# Side-chain substitutions in a nanobody against a RelE/StbE family toxin

The target was the RelE/StbE family addiction module toxin of *Synergistes jonesii*.

Target sequence: MGKYSVRLKKSEEKALASFDASTQRAIAAKLLSLAKDPYPQGCKKIHGLKNTWRIRSGNFRIVYAVHEDILLILVIRIGDRKDVYKGM

Starting nanobody, numbered sequentially along the chain: QVQLQESGGGLVQAGESLRLSCAASGGDEIILTMGWFRQAPGKEREFVASIGTQSGSTYAMDFVKGRFTISRDNSKNTLYLQMNSLKPEDTAVYYCAAGVLLIGPGNPENYDYWGQGTQVTVSS

All structures and effects on binding were computed, and none was measured.

## 1. Leu32Asp

Once Leu32Asp was introduced into the binder's CDR1, the predicted interaction became much weaker than that of the starting design. Leucine had only grazed target Leu16, and with aspartate the complex could not be modelled reliably. A carboxylate is costly to remove from water and probably suited this nonpolar neighbour poorly. The starting design remained the incumbent.

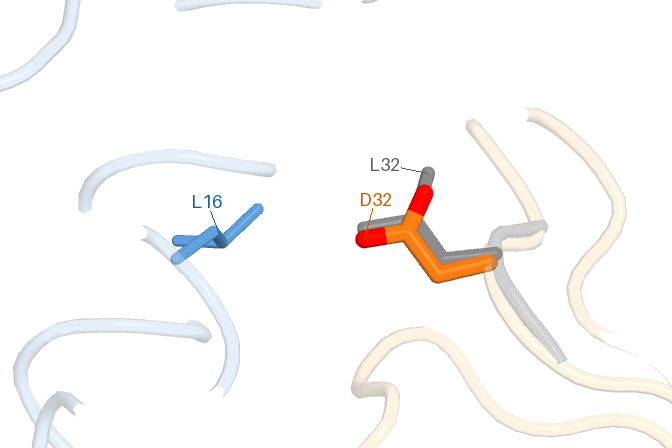
Leu32Asp is laid onto the earlier design's pose, with the old side chain in gray, the new one in orange and target Leu16 in blue. These views use one predicted model apiece and draw its polar contacts as dashes; the discussion ignores those that don't recur across predictions.

## 2. Leu102Phe

The computed effect of Leu102Phe, in CDR3, was strongly unfavorable. Leucine had rested against target Glu13, Leu16 and Ala17, with a backbone hydrogen bond to Gln24. The variant yielded no dependable pose, so the contacts could not show why phenylalanine failed in this design.

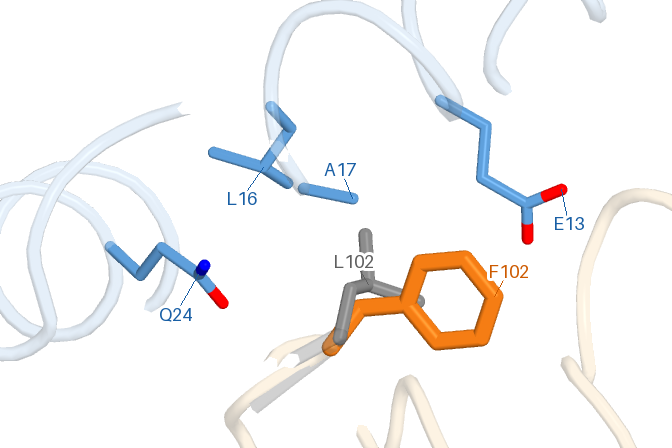
Leu102Phe is shown with target Glu13, Leu16, Ala17 and Gln24.

## 3. Thr53Leu

The binder was altered by Thr53Leu in CDR2, and its modelled grip loosened greatly. Threonine had made only marginal contact with target Glu13, and the variant could not be placed with confidence. So small a contact hardly explained the loss, although the short polar side chain may have helped to shape the loop.

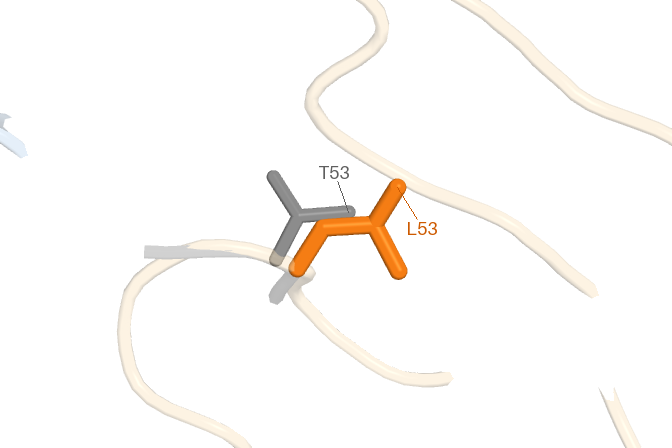
Thr53Leu is shown with no target residue near enough to be drawn.

## 4. Val100Trp

Adding Val100Trp to CDR3 was predicted to make binding far weaker. Valine had lain against Arg25 and Ala28 on a target helix, whereas tryptophan gave no convincing arrangement of the complex. The indole may have been too large for the space beside that helix.

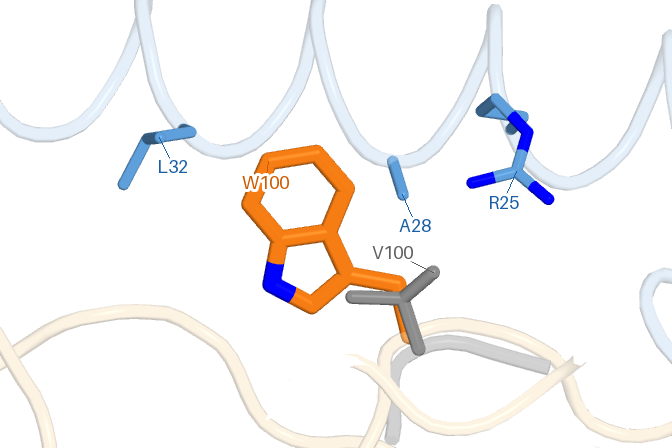
Val100Trp is shown with the target's Arg25, Ala28 and Leu32.

## 5. Leu32Phe

With Leu32Phe in the binder's CDR1, the predicted interaction strengthened. Where leucine had just reached target Leu16, phenylalanine packed against Leu8, Leu16 and Ala28, although binder Val100 lost its own contact with Ala28. The ring appeared to fill a hydrophobic recess between strand and helical residues of the target. This variant became the incumbent.

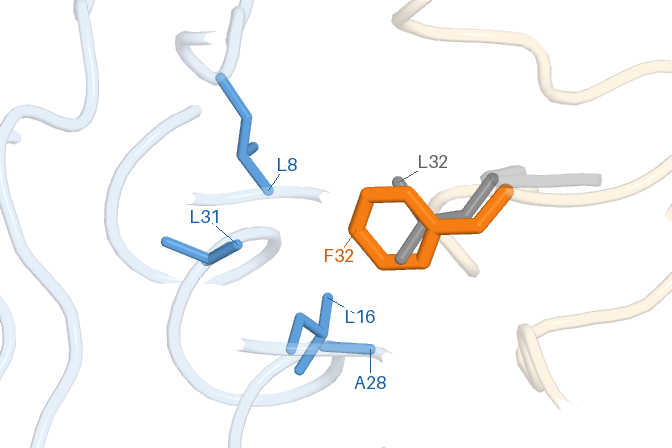
Leu32Phe is shown with target Leu8, Leu16, Ala28 and Leu31.

## 6. Val100Thr

Val100Thr had a strongly unfavorable effect on computed binding. The incumbent's valine packed against target Arg25, while the variant had no trustworthy pose. Threonine has nearly the same shape but carries a hydroxyl in place of a methyl, which suggested that nonpolar character mattered here as well as size.

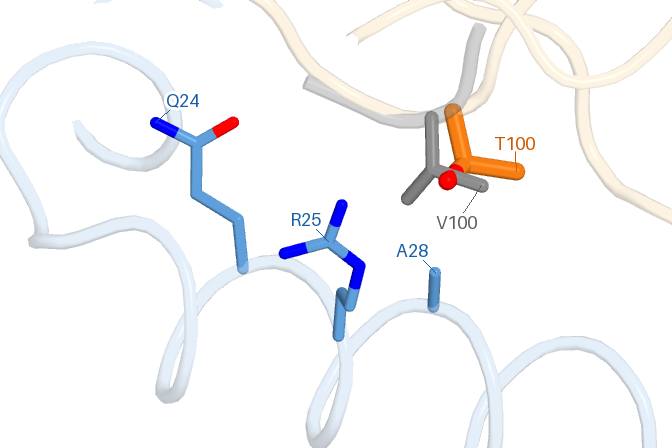
Val100Thr is shown with target Gln24, Arg25 and Ala28.

## 7. Asn110Tyr

CDR3 was altered by Asn110Tyr, and the binder's predicted hold loosened. Asparagine had made no persistent contact with the target, and tyrosine merely brushed target Arg25. The ring thus added little interface, but the contacts did not account for the decline.

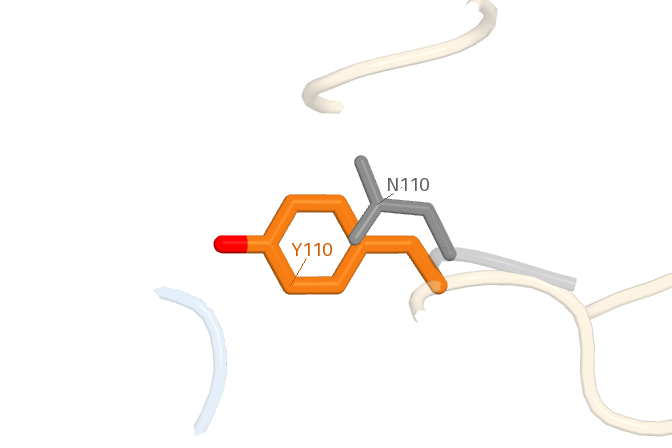
Asn110Tyr is shown without target residues, none being close enough to draw.

## 8. Phe32Ile

Introducing Phe32Ile was expected to make binding much weaker. The incumbent's phenylalanine spanned target Leu8, Leu16 and Ala28, and isoleucine left the binder's placement uncertain. Since leucine had also been inferior, hydrophobicity alone seemed insufficient, and the reach and flat face of the ring probably mattered. Phe32 was retained.

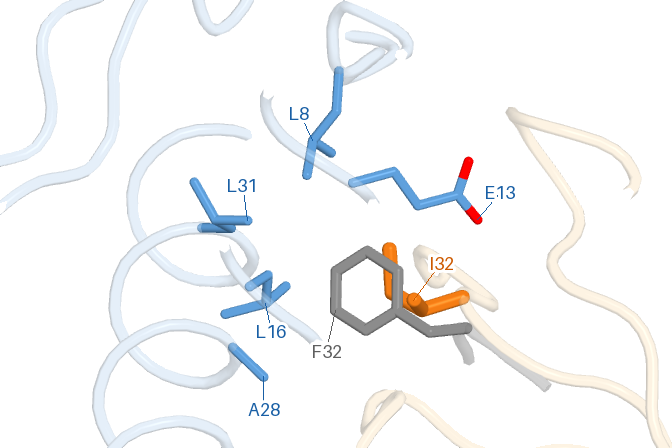
Phe32Ile is shown with target Leu8, Glu13, Leu16, Ala28 and Leu31.

## 9. Ile103Val

Once Ile103Val was made in CDR3, the modelled interaction weakened. In the incumbent, isoleucine lightly touched target Ala17, Ala21 and Gln24, whereas valine settled against Gln24. That firmer local contact brought no overall benefit, and the cause of the loss remained unclear.

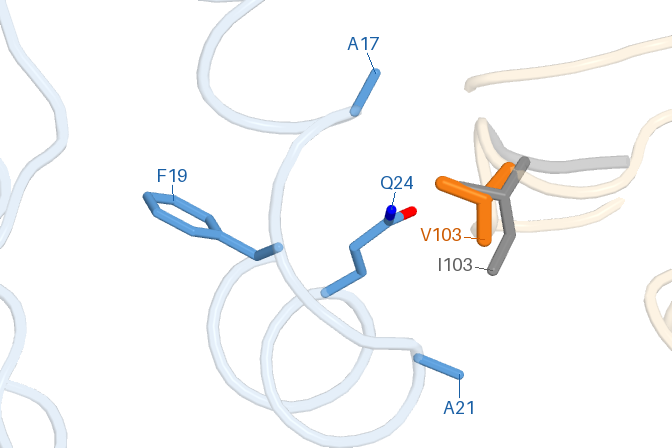
Ile103Val is shown with target Ala17, Phe19, Ala21 and Gln24.

## 10. Gln54Val

The predicted effect of Gln54Val, in CDR2, was unfavorable. Glutamine had hydrogen-bonded to the backbone of target Leu8, made backbone hydrogen bonds with Arg7 and Glu13, and packed against Leu8 and Glu13. Valine kept only the Glu13 contacts. Being short and lacking an amide, it was presumably unable to engage the target strand.

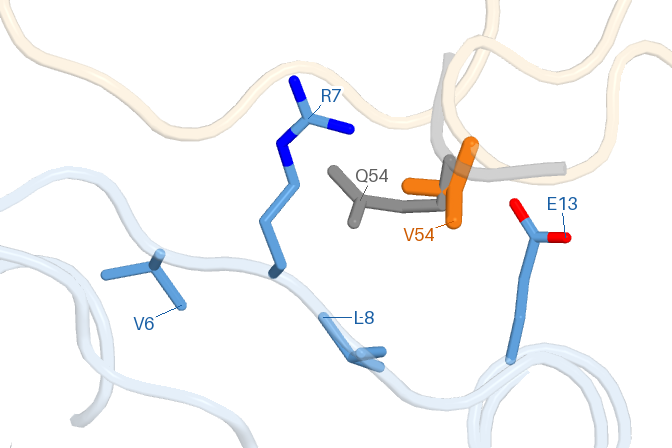
Gln54Val is shown with target Val6, Arg7, Leu8 and Glu13.

## 11. Ile103Gly

The binder was altered by Ile103Gly, and its computed grip tightened. Isoleucine's glancing contacts with target Ala17, Ala21 and Gln24 disappeared, and glycine formed no lasting ones, so contacts did not explain the gain. Glycine may have allowed a CDR3 conformation that the β-branched isoleucine and valine both hindered. The new incumbent carried Phe32 and Gly103.

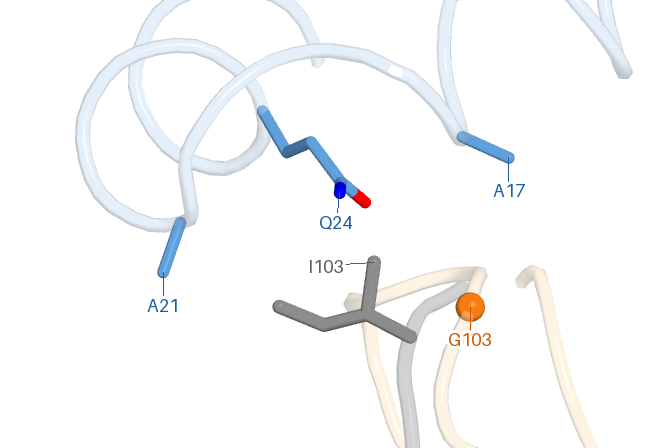
Ile103Gly is shown with target Ala17, Ala21 and Gln24.

## 12. Gln54Trp

Adding Gln54Trp was predicted to weaken binding greatly. Tryptophan packed against target Val6, Leu8 and Leu31 but gave up glutamine's hydrogen bonds with Arg7, Leu8 and Glu13. Elsewhere, binder Asp28 lost its salt bridge to target Lys36, binder Phe32 lost target Leu8, and binder Ile30 exchanged target Val6 for Ala28. New packing of binder Ser55 and Ser57 against target Glu13 and Lys10, respectively, did not compensate. As with valine, the missing bonds to the strand were a likely cause, here perhaps compounded by bulk that displaced neighbouring contacts.

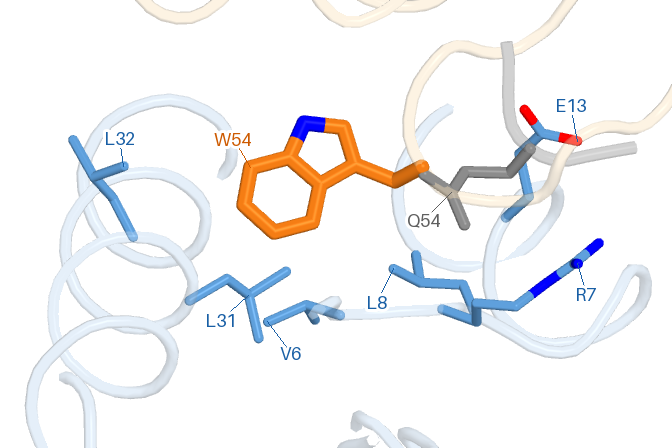
Gln54Trp is shown with the target's Val6, Arg7, Leu8, Glu13, Leu31 and Leu32.

## 13. Gly52Arg

When Gly52Arg was introduced into CDR2, the predicted interaction strengthened. Glycine had scarcely reached target Glu13, whereas arginine lay against it and formed a salt bridge. Binder Gln54 stopped packing against Glu13 and gained a hydrogen bond to the backbone of target Val6. Pairing a long, positively charged side chain with the glutamate was the likeliest source of the gain. Arg52 joined Phe32 and Gly103 in the incumbent.

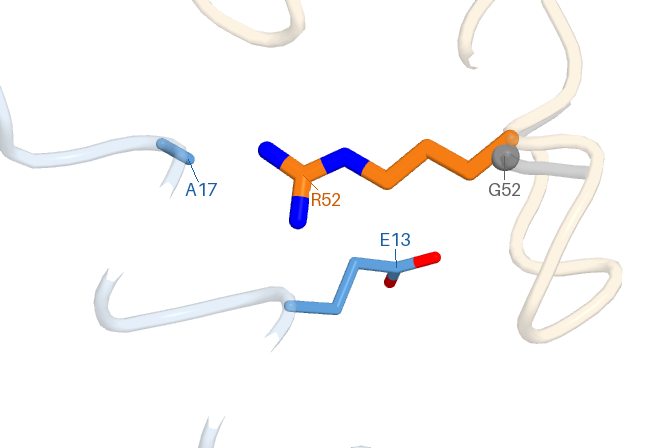
Gly52Arg is shown with target Glu13 and Ala17.

## 14. Ser55Leu

Ser55Leu, in CDR2, had an unfavorable effect on modelled binding. Serine had held target Glu13 through side-chain and backbone hydrogen bonds. Leucine replaced both with packing against target Lys10 and Glu13, while binder Gly27 gained a main-chain hydrogen bond with target Met1. The charged glutamate was apparently better served by a hydroxyl than by hydrocarbon.

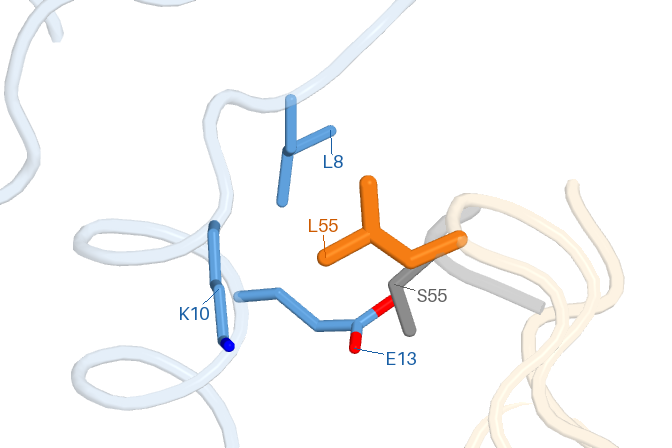
Ser55Leu is shown with target Leu8, Lys10 and Glu13.

## 15. Leu102Tyr

The binder was altered by Leu102Tyr, and its predicted grip stayed about the same. Tyrosine preserved leucine's contacts with target Glu13, Leu16, Ala17 and Gln24 and added a hydrogen bond to Glu13. Binder Arg52, however, lost its packing and salt bridge with that glutamate, so gain and loss may have cancelled. Ring size alone therefore could not explain the earlier failure of phenylalanine, which lacked the hydroxyl and was tested in a different background. The incumbent kept Leu102.

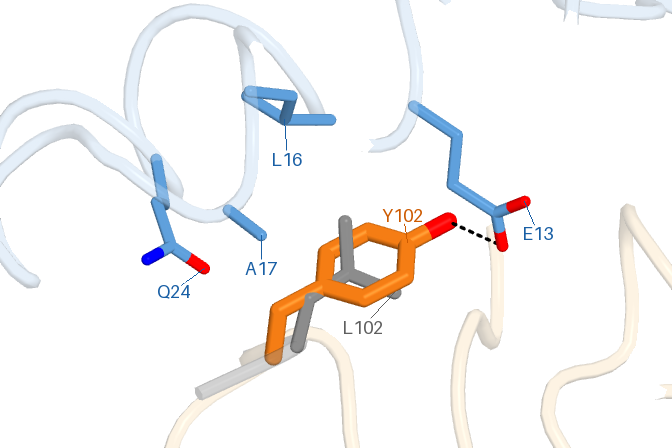
Leu102Tyr is shown with target Glu13, Leu16, Ala17 and Gln24.

## 16. Ser57Gly

Adding Ser57Gly to CDR2 was expected to make little difference to binding. Serine had only skimmed target Lys10, and glycine made no sustained contact, consistent with a peripheral position. The incumbent was unchanged.

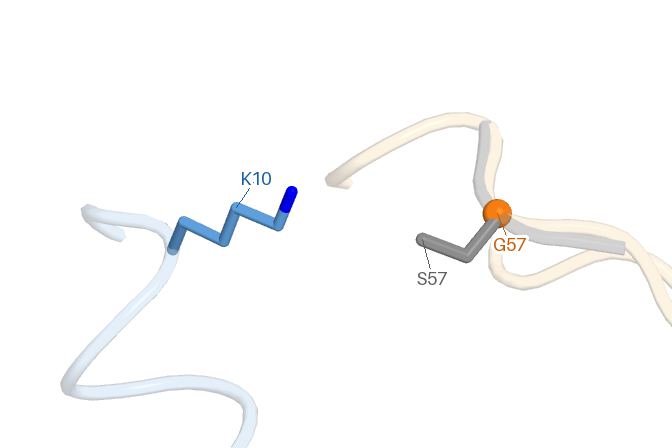
Ser57Gly is shown with target Lys10.

## The resulting design and the target's preferences

The best design combined Leu32Phe, Gly52Arg and Ile103Gly. It was predicted to bind far better than the starting nanobody, and its interface was modelled with confidence.

Final sequence: QVQLQESGGGLVQAGESLRLSCAASGGDEIIFTMGWFRQAPGKEREFVASIRTQSGSTYAMDFVKGRFTISRDNSKNTLYLQMNSLKPEDTAVYYCAAGVLLGGPGNPENYDYWGQGTQVTVSS

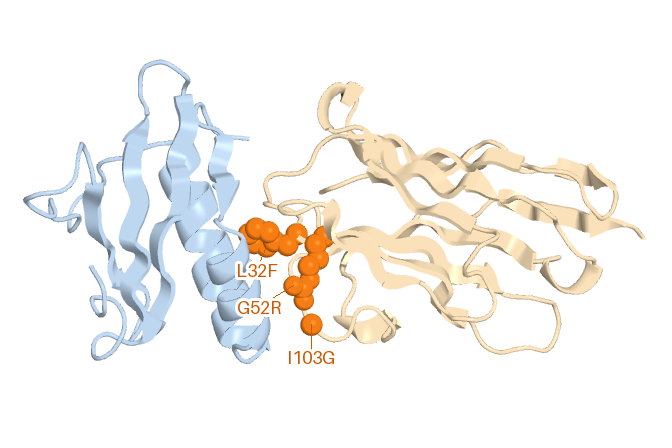
The final complex is shown with the target in pale blue, the binder in pale orange and the side chains that differ from the start as orange spheres.

The predictions favored a binder that covered the target's hydrophobic surface with closely fitting side chains. At binder position 32, phenylalanine reached target Leu8, Leu16 and Ala28 and outperformed leucine, isoleucine and aspartate. Position 100 preferred compact, nonpolar valine against target Arg25. Position 102 suited leucine, with tyrosine about equal in the final background, and position 103 did best as glycine.

Around target Glu13 and the nearby strand, the predictions favored polar partners. These were arginine at binder position 52 for the salt bridge, serine at 55 for hydrogen bonds to the same glutamate, and glutamine at 54 for bonds to the backbone of target Val6 and Leu8.

The modelled interface also included salt bridges from binder Asp28 and Asp112 to target Lys36 and Arg25, respectively. Binder Ile30 lay against target Val6, Leu31 and Leu32, and binder Leu101 against target Ala21, Gln24 and Arg25. These positions were never varied, so their preferences remained untested.

The predictions disfavored exchanging the polar residues at binder positions 53 to 55 for hydrophobic ones, even where new packing appeared. They also argued against tryptophan or threonine at 100, phenylalanine at 102, valine at 103 and tyrosine at 110.